# Editing an antibody Fv against an archaeal RelE/StbE toxin

The target is an archaeal addiction module toxin of the RelE/StbE family, possibly a single domain of it.

Target sequence: MSFDIVLTAESEKFIKKCDKQIRNRIIKSLRKLEKEPESGKPLTSILTGLWSLRIGGYRAIYQIKNSELIVVVIKIGHRKNVY

Starting Fv: VH: QVQLQESGPGLVKPSETLSLTCTVSGGSDSGLDILWGWIRQPPGKGLEWIGSIDHSGSTNYNPSLKSRVTISVDTSKNQFSLKMNSMTAADTAVYYCAREISIGFLSLGAQGTSYVDYWGQGTLVTVSS VL: QSALTQPPSVSGAPGQRVAISCTGSSANTGASNYVHWYQQLPRTAPKLLIYGTRHRPSGVPDRFSGSQSGTSASLVITGLQPEDEADYFCQSYDYSTRENVFGTGTKVTVL

The site centers on the target's strand from D4 to L7, which the binder's CDR-H3 joins through backbone hydrogen bonds. CDR-H3 also reaches helix residues I27 and L30, while the light chain meets D4 and E68 to I70.

H: and L: mark the binder's heavy and light chains, each numbered sequentially; unprefixed residues are the target's. The parent is the best design so far. All structures and binding outcomes here are computed, not measured.

## H:D29->G/H:G104->I/L:Y95->Q

H:G104 forms a backbone hydrogen bond with L7, while H:D29 and L:Y95 make no steady contact. Would these edits make a poorer binder?

No, a far better one is predicted, and it becomes the parent. H:I104 keeps the bond and lies against L7 and E12. Since the other two positions stay out of contact, this added packing is the likeliest cause, though it is not isolated.

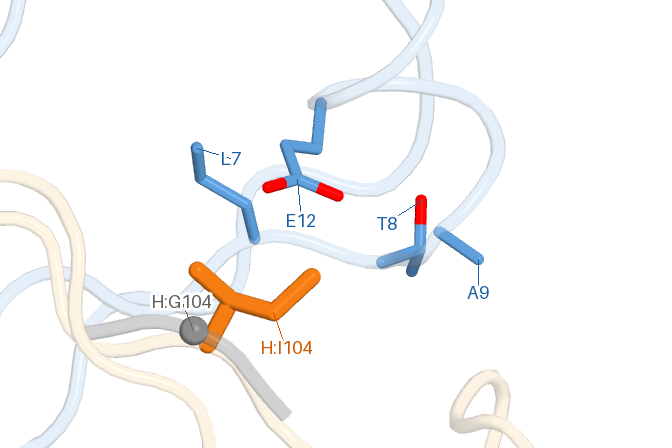
H:G104->I near L7 and E12, with the old side chain gray, the new one orange and target residues blue. Dashes in these pictures mark polar contacts in a single prediction; the description keeps to bonds found in a majority of the models.

## H:L32->V/H:F105->Y/H:L106->I

H:L32 touches V72, and H:F105 covers D4, V6 and I70. H:L106 contacts I5, I27 and R31, with backbone hydrogen bonds to I5 and R31. Which way does affinity move?

Sharply downward, in the prediction. H:V32 loses V72, H:Y105 loses I70, and H:I106 trades I27 and the R31 bond for L7 and L30. Poorer nonpolar fit may be responsible, but no single edit can be blamed.

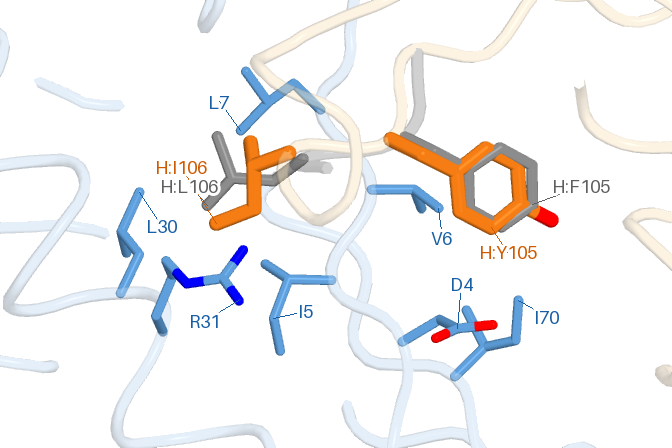
H:L106->I and H:F105->Y near D4, I5, V6, L30 and R31.

## H:I104->L

H:I104 bonds to the L7 backbone and rests against L7 and E12. Does leucine make the binder stick better?

No, predicted binding is worse. The contacts are unchanged and do not explain this. Perhaps isoleucine's beta-branching better suits a strand-like backbone.

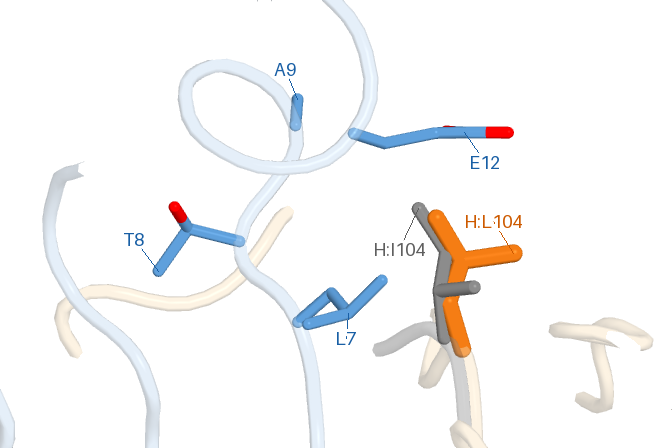
H:I104->L beside L7 and E12.

## H:L106->W/L:R54->N/L:R56->K

H:L106 sits among I5, I27 and R31. L:R54 forms a salt bridge with D4 and a hydrogen bond to the S2 backbone, while L:R56 grazes S67 and E68. Does the binder attach better after these edits?

No, it is predicted to attach far less well. H:W106 reaches L7 and I15 but leaves R31, L:N54 loses both arginine interactions, and L:K56 remains peripheral. The lost salt bridge and tryptophan's bulk are both plausible causes.

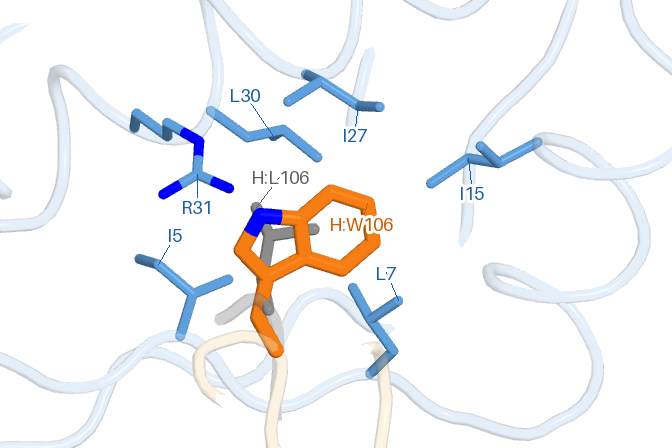
H:L106->W among I5, L7, I15 and I27.

## H:S107->K/L:S58->K

H:S107 only brushes R31, and L:S58 only brushes E68. Do two lysines cost any binding?

No, the design gains predicted binding and becomes the parent. H:K107 forms a salt bridge with D4, while L:K58 still just skims E68. Positive charge probably suits these acidic residues, though the two contributions are not separated.

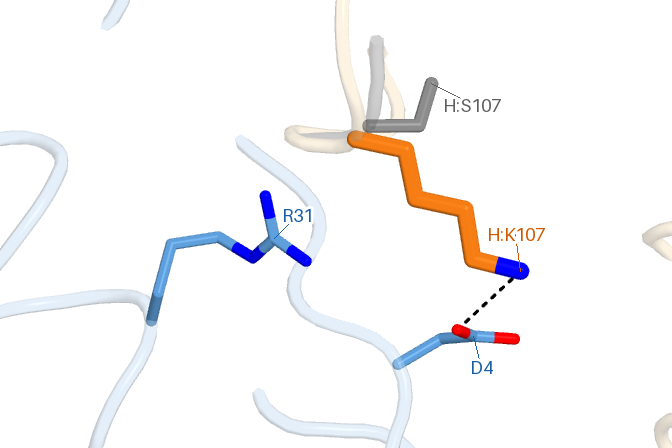
H:S107->K with D4 and R31.

## H:S30->R/H:F105->I

H:S30 makes glancing contact with Q63, and H:F105 lies over D4 and V6. Can these edits be regarded as beneficial?

No, they are predicted to be detrimental. H:R30 merely grazes L50, and H:I105 keeps D4 but loses V6. Isoleucine may be too short to cover the strand as the ring does.

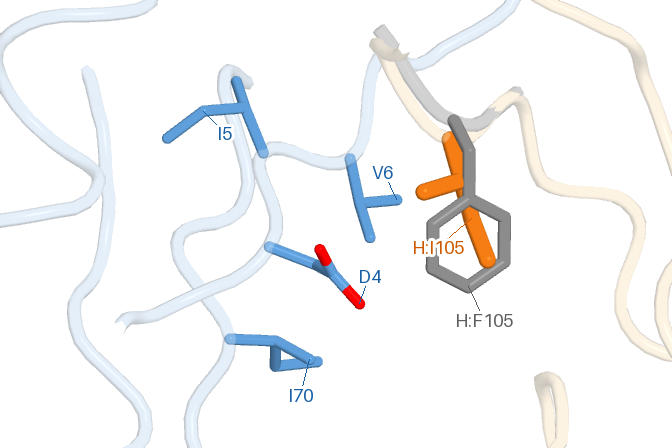
H:F105->I near D4, V6 and I70.

## H:L32->F/H:F105->I/H:Q111->V

H:L32 touches V72, H:F105 touches D4 and V6, and H:Q111 has no steady partner. Would this combination be a poorer binder?

Yes, the prediction is poorer. H:F32 adds V6, L7 and T8, but H:I105 again loses V6, and H:V111 stays unengaged. H:D33 also loses A9 and H:L106 loses I27, suggesting that the new packing comes at its neighbors' expense.

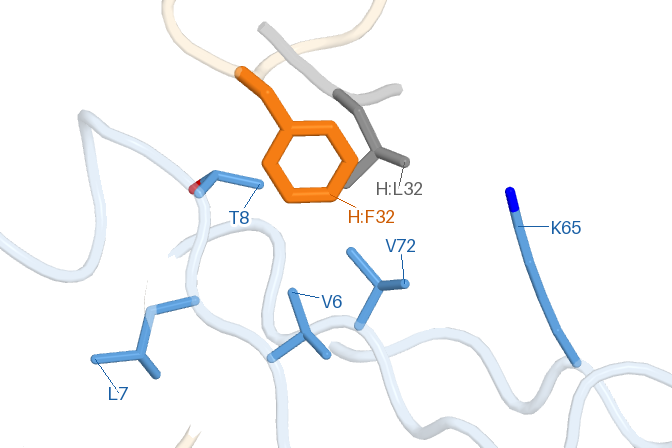
H:L32->F near V6, L7, T8 and V72.

## H:F105->H/H:L108->F/L:R56->K

H:F105 spans D4 and V6, H:L108 has no steady contact, and L:R56 skims S67 and E68. Where does affinity go with these edits?

Predicted affinity falls steeply. H:H105 retains only V6, H:F108 finds no partner, and L:K56 just brushes E68. A smaller, more polar ring at H:105 may cover the strand poorly, though the other edits could contribute.

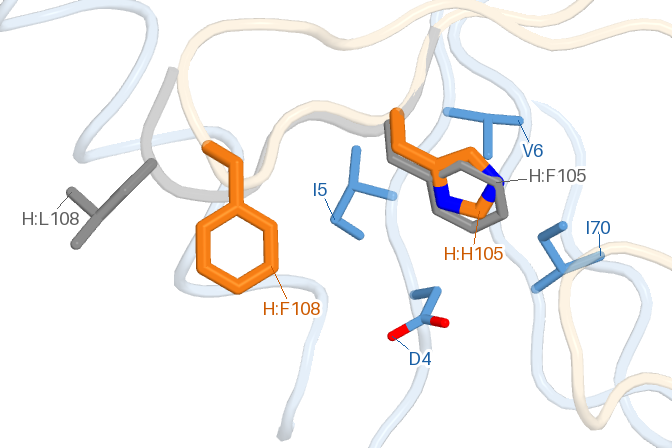
H:F105->H and H:L108->F, with D4, V6 and I70.

## H:F105->D

The parent's phenylalanine rests on D4 and V6. Does aspartate alone improve binding?

No, modelled binding is far worse. H:D105 loses both contacts and only grazes I5, and H:D33 no longer lies against A9. Removing a broad nonpolar surface and placing an acid near D4 probably both hurt.

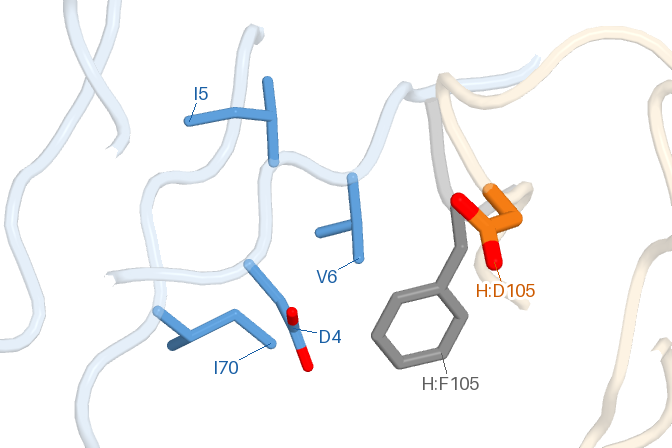
H:F105->D near D4, I5 and V6.

## H:G31->E/H:L106->I

H:G31 lightly touches T8. H:L106 bonds to the I5 backbone and nestles among I5, L7, I27, L30 and R31. Does the binder attach better with these edits?

No, it is predicted to attach about as before, so the parent stays. H:E31 meets Q63 and I74, while H:I106 keeps everything except L7. Isoleucine seems tolerable here, unless a gain at H:31 masks a loss.

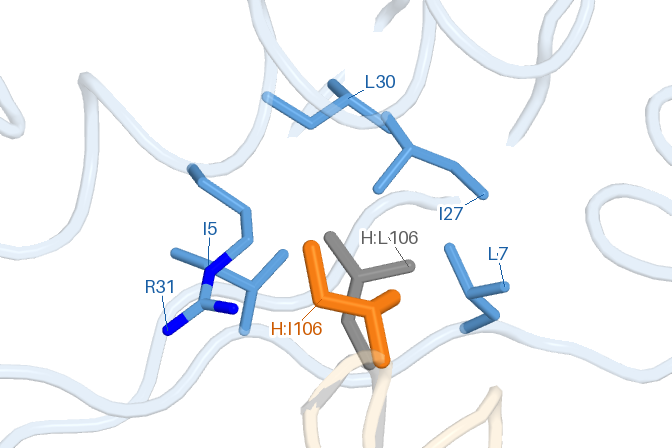
H:L106->I among I5, L7, I27, L30 and R31.

## H:K107->Y/H:L108->I

H:K107 pairs with D4, and H:L108 has no steady contact. Is there a cost to replacing them?

Yes, predicted binding is lost. H:Y107 only brushes R31, H:I108 remains unengaged, and H:L106 slips off R31. Losing the salt bridge to D4 is the likeliest reason.

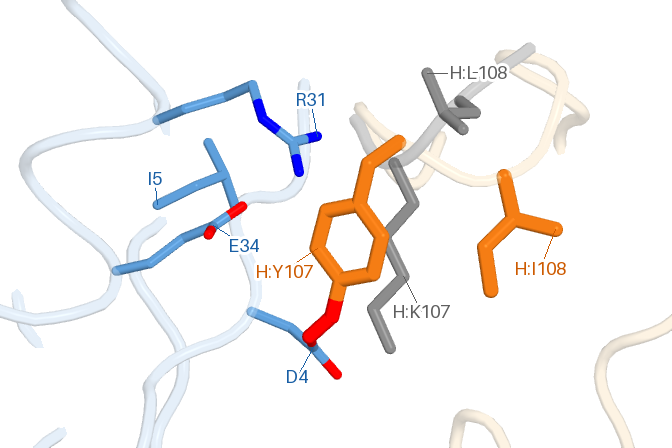
H:K107->Y and H:L108->I, with D4, R31 and E34.

## H:A110->F

H:A110 makes no steady contact with the target. Is phenylalanine here beneficial?

Yes, it is predicted to be, and this design becomes the parent. The ring settles against L7, I15, K16 and I27, although H:D33 loses its packing against A9. It probably buries a largely nonpolar patch that alanine cannot reach.

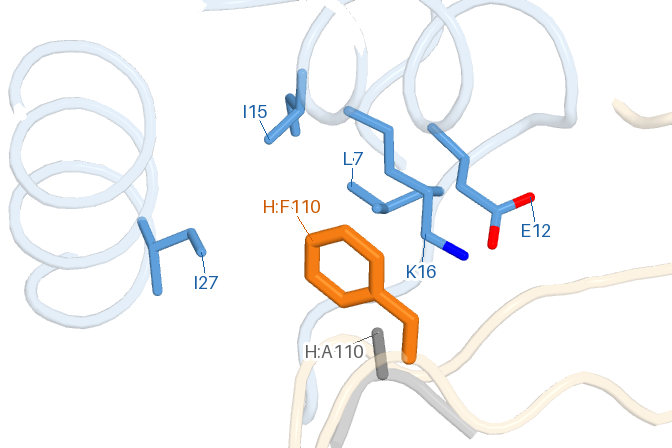
H:A110->F among L7, I15, K16 and I27.

## H:I104->Q

H:I104 contacts L7 and E12 alongside its backbone bond to L7. Would glutamine make a poorer binder?

Yes, a far poorer one by prediction. H:Q104 keeps the bond and E12 but loses side-chain contact with L7, while H:D33 regains its packing against A9. This position appears to need a nonpolar side chain of the right shape.

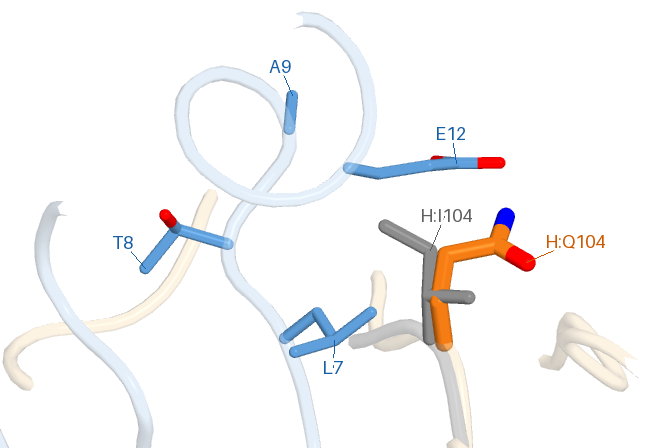
H:I104->Q beside L7 and E12.

## H:F110->D/L:Y51->G

H:F110 lies against L7, I15, K16 and I27. Framework residue L:Y51 hydrogen-bonds to E68 and rests on E68 and I70. Which way does affinity shift?

Far downward, as computed. H:D110 gains a salt bridge with K16 but gives up the nonpolar packing and sits near the like charge of E12. L:G51 touches nothing steadily, L:H55 loses D4, and L:R54 loses S2. Removing either ring could account for much of the drop.

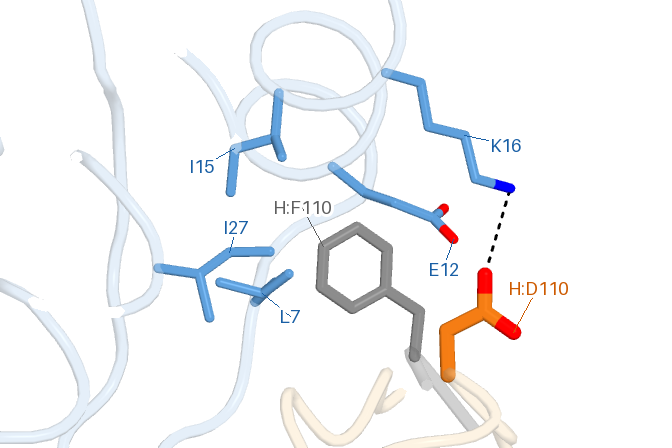
H:F110->D near L7, E12, I15 and K16.

## H:F105->L/H:K107->R/L:R54->D

H:F105 covers D4 and V6. H:K107 and L:R54 both form salt bridges with D4, and L:R54 also bonds to the S2 backbone. Do these edits help the binder stick?

No, predicted binding is much worse. H:L105 keeps both partners and H:R107 keeps the salt bridge, but L:D54 loses its bonds and puts negative charge beside D4. That repulsion is the leading suspect, though it is not isolated.

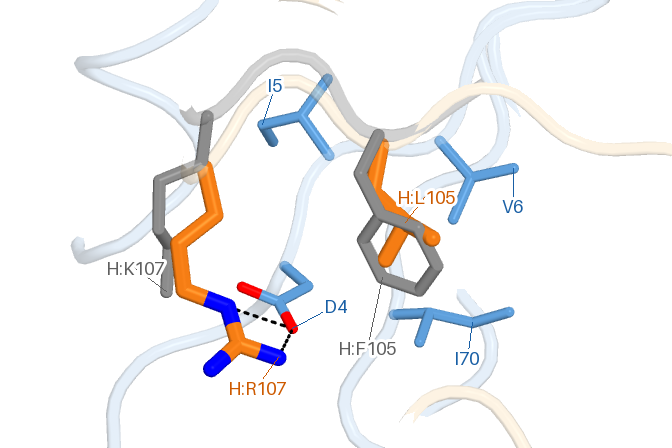
H:F105->L and H:K107->R near D4, V6 and I70.

## What this target wants from a binder

The best design carries H:D29->G/H:G104->I/H:S107->K/H:A110->F/L:S58->K/L:Y95->Q and is predicted to bind far better than the start, with a confidently modelled interface.

Final Fv: VH: QVQLQESGPGLVKPSETLSLTCTVSGGSGSGLDILWGWIRQPPGKGLEWIGSIDHSGSTNYNPSLKSRVTISVDTSKNQFSLKMNSMTAADTAVYYCAREISIIFLKLGFQGTSYVDYWGQGTLVTVSS VL: QSALTQPPSVSGAPGQRVAISCTGSSANTGASNYVHWYQQLPRTAPKLLIYGTRHRPKGVPDRFSGSQSGTSASLVITGLQPEDEADYFCQSYDQSTRENVFGTGTKVTVL

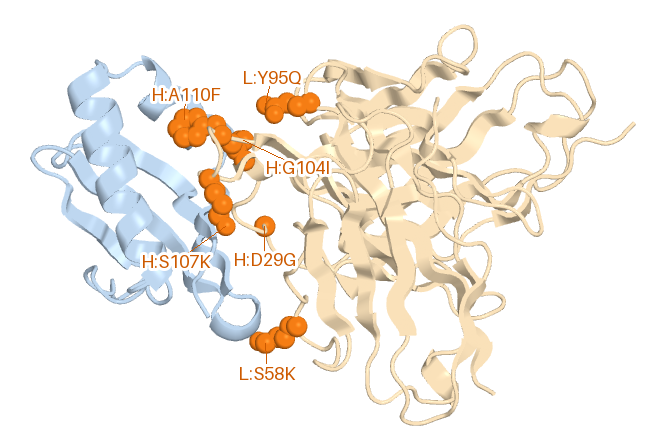
The final complex, with the target pale blue, the binder pale orange and side chains that differ from the start as orange spheres.

The predictions favor a CDR-H3 that pairs with the target's strand, H:104 bonding to L7 and H:106 to I5, and covers the nearby nonpolar surface. That means isoleucine at H:104, phenylalanine at H:105 over D4 and V6, leucine or perhaps isoleucine at H:106 toward I27 and L30, and phenylalanine at H:110 against L7, I15 and I27.

They also favor positive charge around D4, from H:K107 and L:R54. L:Y51 and L:H55 hold the E68 to I70 stretch, while H:L32 meets V72 and H:D33 bonds to the A9 backbone.

They disfavor acids near D4, polar replacements for the nonpolar CDR-H3 residues, and even the close swap to leucine at H:104. Designs with larger rings at H:32 or H:106 also fare worse, although other edits accompany them.